The binder covered a patch on a bacterial amino-acid acetyltransferase, made of short helices and the loops beside them.

Target sequence: MTLTIRAARPGDLVAIQALLSSAGLPLQGVTEHLPHFHVAEQAGALLAVAGLEVYATGGLLRSVAVAEKVKGLGVGSNLVRRVLAQADEDRLPALYLLTTTAADYFPRFGFVRIDRGMLPPELNSSEELRGACPASAIVMRRSSSESVGGS

Starting binder, a 92-residue miniprotein: SEEEEEEEEEGITIRRLPNKKGEIRLRAKAKNIEQLIKILRRMLRIIEKEEKKEPNKKYEIEVAITRDKKGNYHIVIGRYPTEEELEKEAKQ

Computed backbone of the complex, before any changes:
Amino acid sequence: MTLTIRAARPGDLVAIQALLSSAGLPLQGVTEHLPHFHVAEQAGALLAVAGLEVYATGGLLRSVAVAEKVKGLGVGSNLVRRVLAQADEDRLPALYLLTTTAADYFPRFGFVRIDRGMLPPELNSSEELRGACPASAIVMRRSSSESVGGS
Amino acid sequence: SEEEEEEEEEGITIRRLPNKKGEIRLRAKAKNIEQLIKILRRMLRIIEKEEKKEPNKKYEIEVAITRDKKGNYHIVIGRYPTEEELEKEAKQ
């Protein structure tokens, strides 16, 4: 299986929305932050997406979805690693995410659970945080001091 | 190591990616159709200025526009080198 991982383009929007809808994930804020999304594709078919909302104080990892036919093949993990590498290249101080169901998945990438009150105030402007994530969502953080590959 | 920087020009966020073979990403928001028309013109004018600097290079342009729950329009425009242009630069 030959996959191409690349930054999302505006022409990917419809396919991204379809994949997110199939995964039951919110569409709020996707267009606004699309320039920081990444996709995995094969032969023109979009198989996975992972999004990032970028703020001065950190990034919010969101919209991680993998097409059913390629689940279990490491596609999602490779895509998340690419997003993390891009965040490190961009010198983001930390990455955050909210999840209800995947708290056991993200520690492999260096995320640890934190209190919601520890989110930088700037991230409160996120449409996902304000309207799409339940109050019961687990908040996780990846610190750049432990995962920075560039210096 | 050249940094990618965002800049803002009259409500348009501009991100130039010189290490991505001239890729440009534009982002903007408009509260209604009248504003959308004005901001699209400004966004395309930014691209036009870049094209005049390199009249022999070929680029693709992709656009996405959606309306949110509050009625605001979100616009993203990406300019990308064509596959042909990428092949030319790989041979240099």

The target presented Arg9, Pro10, Gly11 and Leu13 in one stretch, and Thr31, Glu32, Pro35 and His36 in another. The binder met them mainly with the face of its β-sheet. All structures and binding outcomes here were computed, and none was measured. Each trial was built on the best design so far and compared with it.

Trial 1 combined p.Leu26Tyr, p.Glu51Thr and p.Tyr80Phe, and predicted affinity increased. Binder positions 26 and 51 made no stable contact with the target, while Phe80 lay against target Arg9 and Pro10 as the tyrosine had. Elsewhere, binder Leu17 settled onto target Pro35, and binder Arg27 gained a hydrogen bond to the backbone of target Glu32. No single change could be credited, and all three were carried forward.

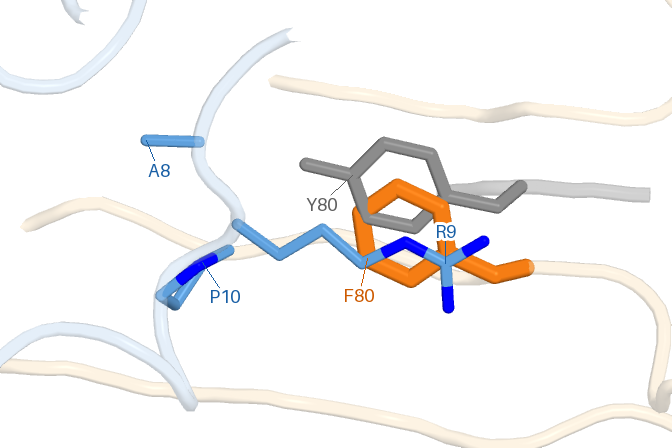
Close-up of p.Tyr80Phe with target Ala8, Arg9 and Pro10, showing the old side chain in gray, the new one in orange and the target in blue. These views use one predicted model apiece and draw its polar contacts as dashes; the text goes by what most predictions agree on, which may be fewer bonds.

Trial 2 made one change, p.Glu6Val, which was predicted to boost binding. Neither residue held a contact with the target, so the interface did not explain the gain. Valine favors β-strands and may have steadied the binder's first strand. It was kept.

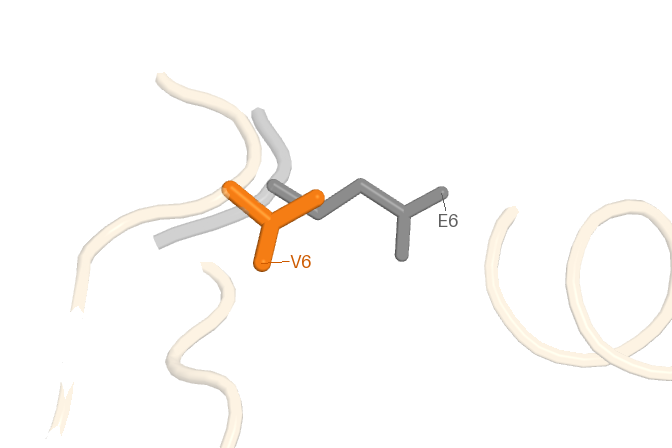
Close-up of p.Glu6Val, with no target residue near enough to draw.

Trial 3 introduced p.Glu2Thr, p.Glu3Arg, p.Ala64Gly and p.Phe80Met. Predicted binding was much weaker, with no reliable docked structure. Binder Glu2 had touched target Asp90, and Glu3 had hydrogen-bonded to target His36. Ala64 and Phe80 had both rested on target Pro10, so losing a methyl group and an aromatic ring may have uncovered that proline. The set was dropped.

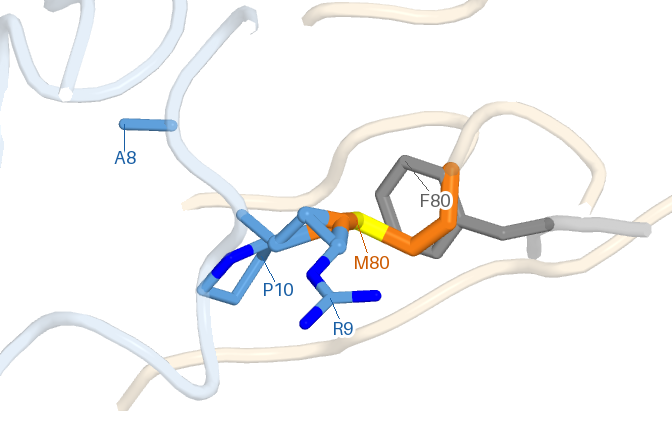
Close-up of p.Phe80Met with target Ala8, Arg9 and Pro10.

In trial 4, p.Glu2Lys, p.Arg25Glu, p.Lys70Arg and p.His74Glu together were predicted to be very harmful, and the binder could not be placed with confidence. Its His74 had lain against target Thr31 and Glu32, where a glutamate would face a like charge. Repulsion was one possible cause, though the charge reversals at binder positions 2 and 25 could have contributed. None was kept.

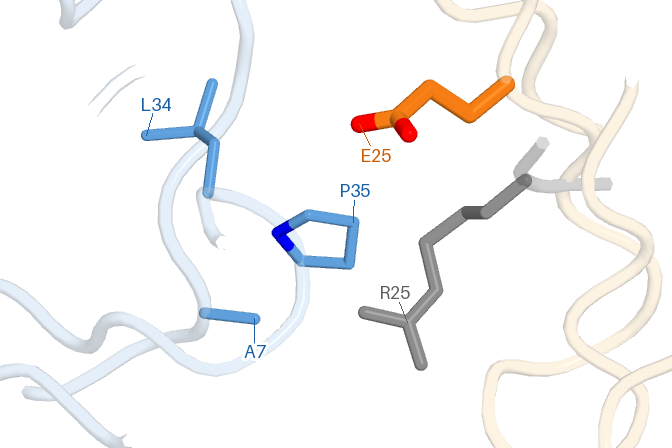
Close-up of p.Arg25Glu with target Ala7, Leu34 and Pro35.

With p.Glu60Gln, p.Ala64Ile and p.Lys70Arg in trial 5, predicted affinity decreased sharply, and the binding position became uncertain. Glutamine could not reproduce the salt bridge from binder Glu60 to target Arg9. Isoleucine may also have been too bulky for the space Ala64 filled against target Pro10 and Leu13. The variant was set aside.

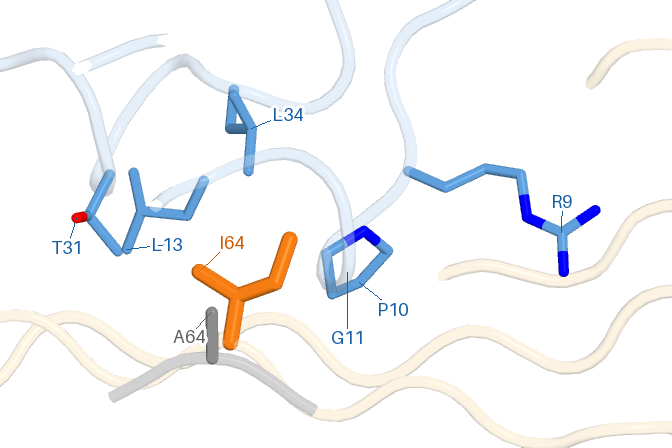
Close-up of p.Ala64Ile laid onto the earlier design's pose, with target Pro10, Leu13 and neighbors.

Trial 6 brought together p.Glu2Lys, p.Lys70Phe, p.Val76Ile and p.Phe80Tyr, a set predicted to be harmless, with binding about unchanged. Binder position 2 lost touch with target Asp90, and Phe70 leaned on target Glu127 in place of the lysine's salt bridge. Ile76 preserved the valine's contacts with target Pro10, Thr31 and Pro35, and Tyr80 stayed on target Arg9 and Pro10. The outlying contacts therefore looked dispensable, but the best design so far was not replaced.

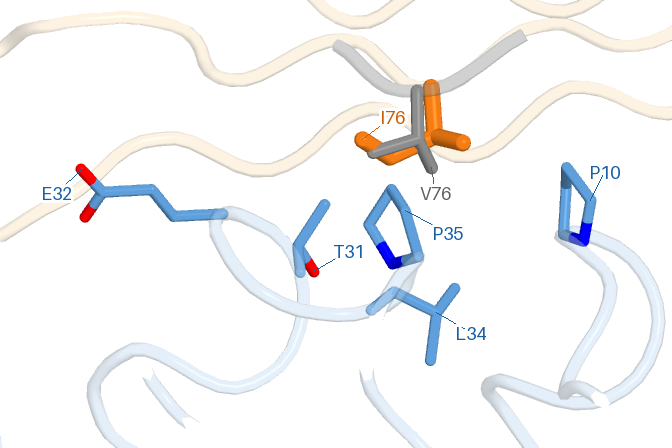
Close-up of p.Val76Ile with target Pro10, Thr31, Pro35 and neighbors.

Trial 7 tested p.Asn19Lys, p.Tyr73Leu, p.His74Tyr and p.Phe80Tyr, which were predicted to diminish binding greatly. No dependable complex emerged. Tyr80 had been accommodated before, and binder positions 19 and 73 had no lasting target contact. The larger ring at 74 may have crowded target Thr31 and Glu32, or losing Tyr73 may have disturbed the binder's fold. The changes were discarded.

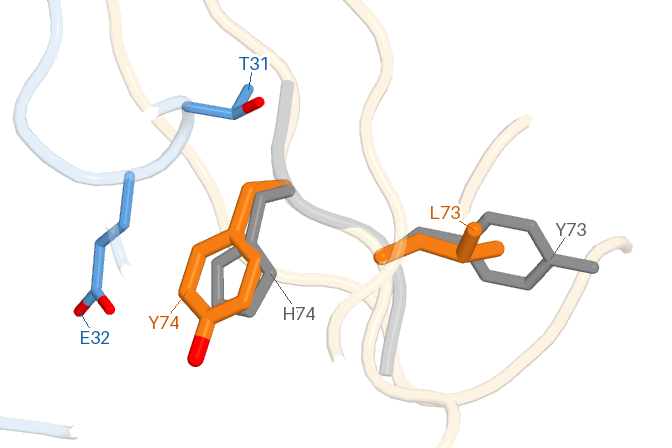
Close-up of p.His74Tyr and p.Tyr73Leu laid onto the earlier design's pose, with target Thr31 and Glu32.

The only change in trial 8 was p.Arg27His, and predicted binding was weaker. Histidine still touched target Glu32 but lacked the arginine's hydrogen bond to its backbone, probably because it had less reach. Binder Glu3 also lost its hydrogen bond to target His36. Arg27 stayed.

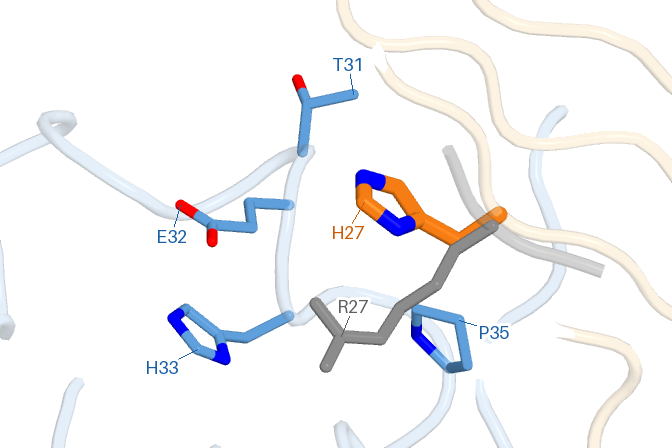
Close-up of p.Arg27His with target Thr31, Glu32, His33 and Pro35.

Trial 9 applied p.Arg25Phe, p.Ile33Lys, p.His74Asn and p.Val76Ile, and predicted affinity decreased steeply. Binder Phe25 reached target Pro10 and Pro35, which the arginine had at most grazed, but Asn74 gave up the histidine's contacts. Lys33 remained off the interface, and Ile76 traded target Pro35 for Leu34. The binder shifted, losing the hydrogen bonds from its Glu3 and Arg27 and the salt bridge from its Glu60. The new nonpolar contacts apparently did not compensate, and the set was dropped.

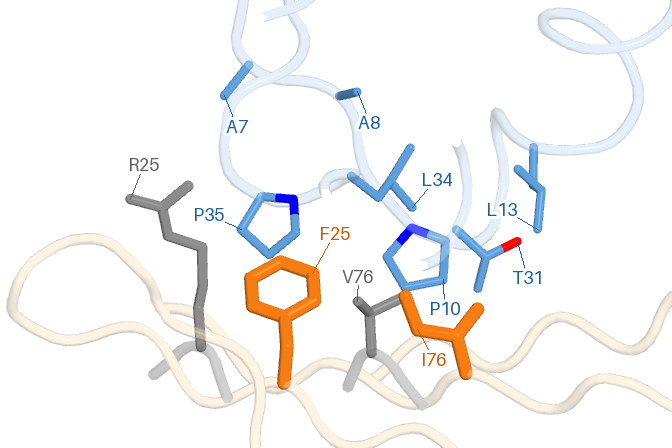
Close-up of p.Val76Ile and p.Arg25Phe with target Pro10, Thr31, Leu34, Pro35 and neighbors.

In trial 10, p.Phe80Leu alone was predicted to be strongly harmful. Leucine did not maintain the contact with target Arg9 and Pro10, and the binder docked differently. Since phenylalanine and tyrosine had both held that contact, the site seemed to need a flat aromatic ring, which can stack against proline and arginine. Phe80 was retained.

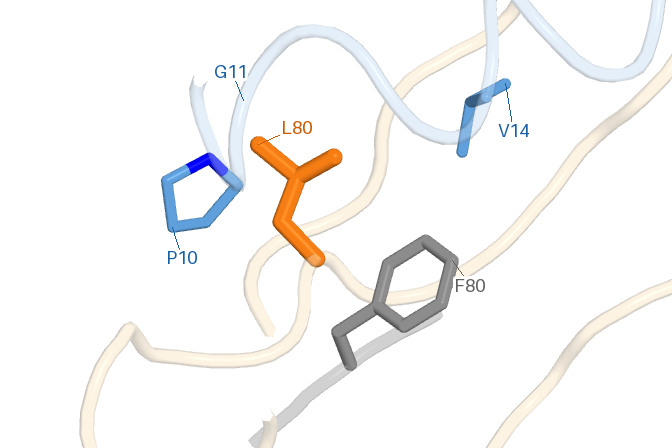
Close-up of p.Phe80Leu with the old binder laid onto the new pose, showing target Pro10, Gly11 and Val14.

Trial 11 paired p.Glu54Lys with p.Lys70Asp and p.Val76Tyr. Predicted binding became far weaker, leaving no trustworthy docking. Binder Val76 had nestled among target Pro10, Thr31 and Pro35, a space perhaps too tight for tyrosine. Asp70 also put a negative charge where lysine had paired with target Glu127, while position 54 had been off the interface. Nothing was carried forward.

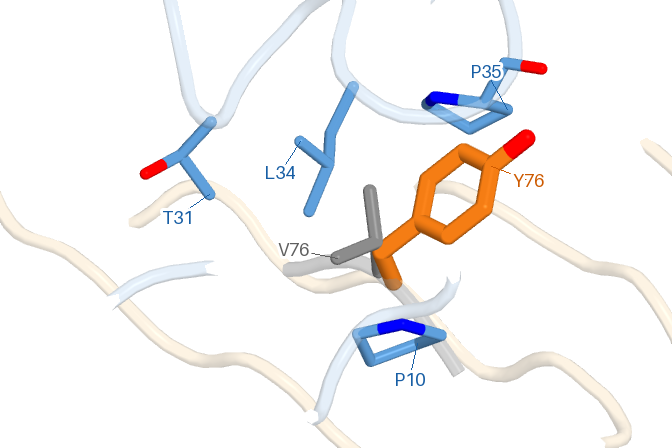
Close-up of p.Val76Tyr laid onto the earlier design's pose, with target Pro10, Thr31, Leu34 and Pro35.

The changes in trial 12, p.Leu17Arg, p.Val63Lys and p.Phe80Leu, were predicted to diminish binding severely, and no convincing complex formed in the model. Binder Leu17 had covered target Pro35 and His36, whereas Val63 had only brushed target Pro10. Leu80 had been very costly by itself, so the effect of the two added charges could not be judged. All were discarded.

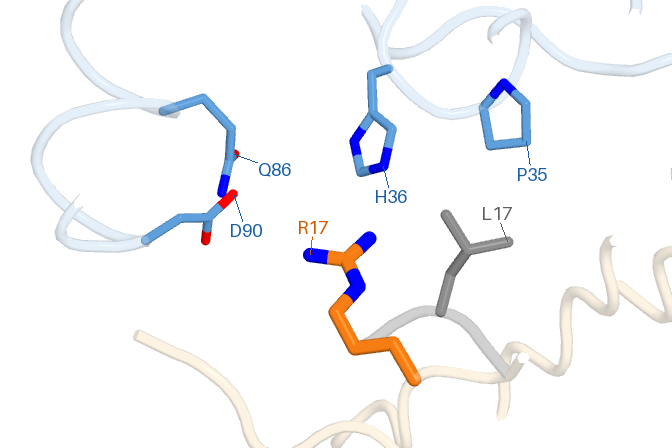
Close-up of p.Leu17Arg laid onto the earlier design's pose, with target Pro35, His36, Gln86 and Asp90.

Trial 13 combined p.Asn19Pro, p.Lys20Arg, p.Arg25Gln and p.Ile75Val, and these were predicted to be helpful. Binder Gln25 sat against target Pro35, where the arginine had made only glancing contact, and Val75 lightly touched target Thr31. Pro19 and Arg20 had no steady partner, though proline may have stiffened their loop. A neutral, moderately sized residue might have suited Pro35 better, but it was not tested alone. This became the best design so far.

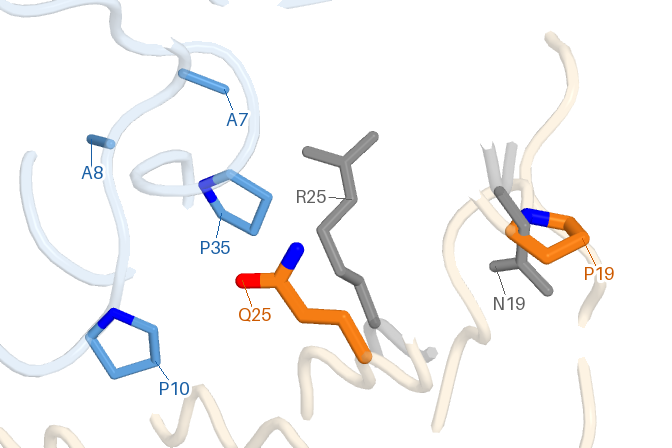
Close-up of p.Arg25Gln and p.Asn19Pro with target Ala7, Ala8, Pro10 and Pro35.

After p.Gly78Phe in trial 14, predicted affinity decreased substantially. The glycine had scarcely reached target Pro10, whereas the new ring pressed on target Arg9, Pro10 and Pro35. The binder moved, and its Glu3, Gln25 and Glu60 lost their contacts with target His36, Pro35 and Arg9, respectively. The ring probably acted as a wedge where the sheet needed to lie close, and Gly78 was kept.

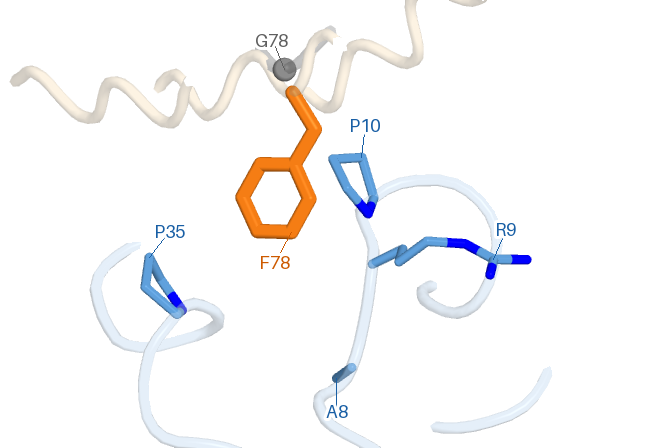
Close-up of p.Gly78Phe with target Ala8, Arg9, Pro10 and Pro35.

Trial 15 introduced p.Glu2Arg, p.Gln25Asp and p.Ala64Lys. Predicted binding was much weaker, and the binder's placement was unresolved. Its Glu2 no longer had a stable contact to lose, but the other changes put charges against nonpolar surface: Asp25 by target Pro35, and the long Lys64 by target Pro10 and Leu13. Either could have been responsible, and the set was dropped.

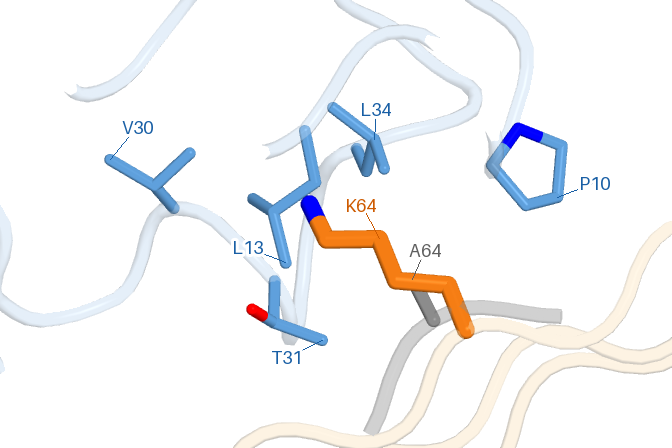
Close-up of p.Ala64Lys laid onto the earlier design's pose, with target Pro10, Leu13 and neighbors.

In trial 16, p.Glu60Asp, p.Glu62Trp, p.Thr66Ser and p.Phe80Tyr were predicted to be highly harmful, yielding no reliable binding position. Binder Glu62 had formed a salt bridge with target Arg9 and a hydrogen bond to the backbone of target Gly11, and tryptophan lacked the carboxylate for either. The shorter Asp60 may have fallen short of that arginine, and Ser66 had less surface to offer target Thr31. The variant was not adopted.

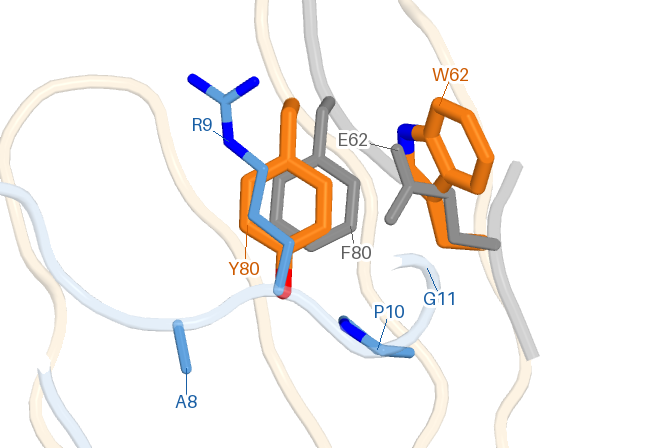
Close-up of p.Glu62Trp and p.Phe80Tyr with target Ala8, Arg9, Pro10 and Gly11.

Trial 17 tested p.Leu17Phe, p.Lys70Arg and p.Phe80Tyr, and predicted affinity decreased. Binder Phe17 added target His36 to its contact with Pro35, Arg70 formed a salt bridge with target Glu127 while remaining near target Arg130, and Tyr80 stayed in place. Binder Arg20 gained a hydrogen bond, and Arg27 swapped its backbone hydrogen bond to target Glu32 for a salt bridge. However, binder Glu3 lost target His36 and Val76 lost target Pro10, which may have outweighed the gains. These changes were not kept.

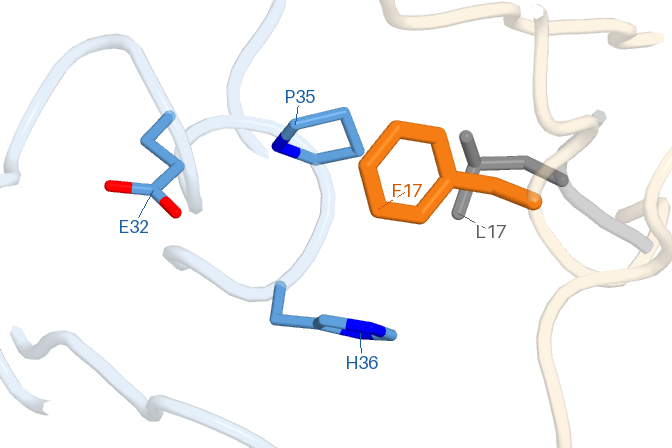
Close-up of p.Leu17Phe with target Glu32, Pro35 and His36.

The best design overall came from trial 13, with a confidently modelled interface and far stronger predicted binding than the start. It carried p.Glu6Val, p.Asn19Pro, p.Lys20Arg, p.Arg25Gln, p.Leu26Tyr, p.Glu51Thr, p.Ile75Val and p.Tyr80Phe.

Final sequence: SEEEEVEEEEGITIRRLPPRKGEIQYRAKAKNIEQLIKILRRMLRIIEKETKKEPNKKYEIEVAITRDKKGNYHVVIGRFPTEEELEKEAKQ

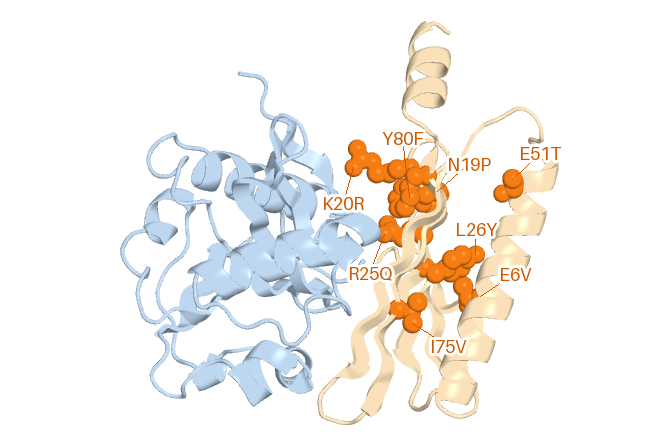
The whole final complex, with the target pale blue, the binder pale orange and side chains that differ from the start as orange spheres.

For this target, the predictions favored a sheet lying close over its Pro10 and Pro35. The clearest evidence, from single changes, supported an aromatic ring at binder position 80, room left by glycine at 78, and a long hydrogen-bond donor, arginine, at 27. The favored designs also held Glu60 and Glu62 against target Arg9, Thr66 and His74 against target Thr31, and Glu3 against target His36. They used compact nonpolar residues, Ala64 and Val76, on target Pro10, with Leu17 and the neutral Gln25 on target Pro35. These preferences were less certain because they were tested only in combinations. The predictions argued against extra bulk in the middle of the sheet, charges against the target's prolines, and new contacts gained at the expense of the existing hydrogen bonds and Arg9 salt bridges.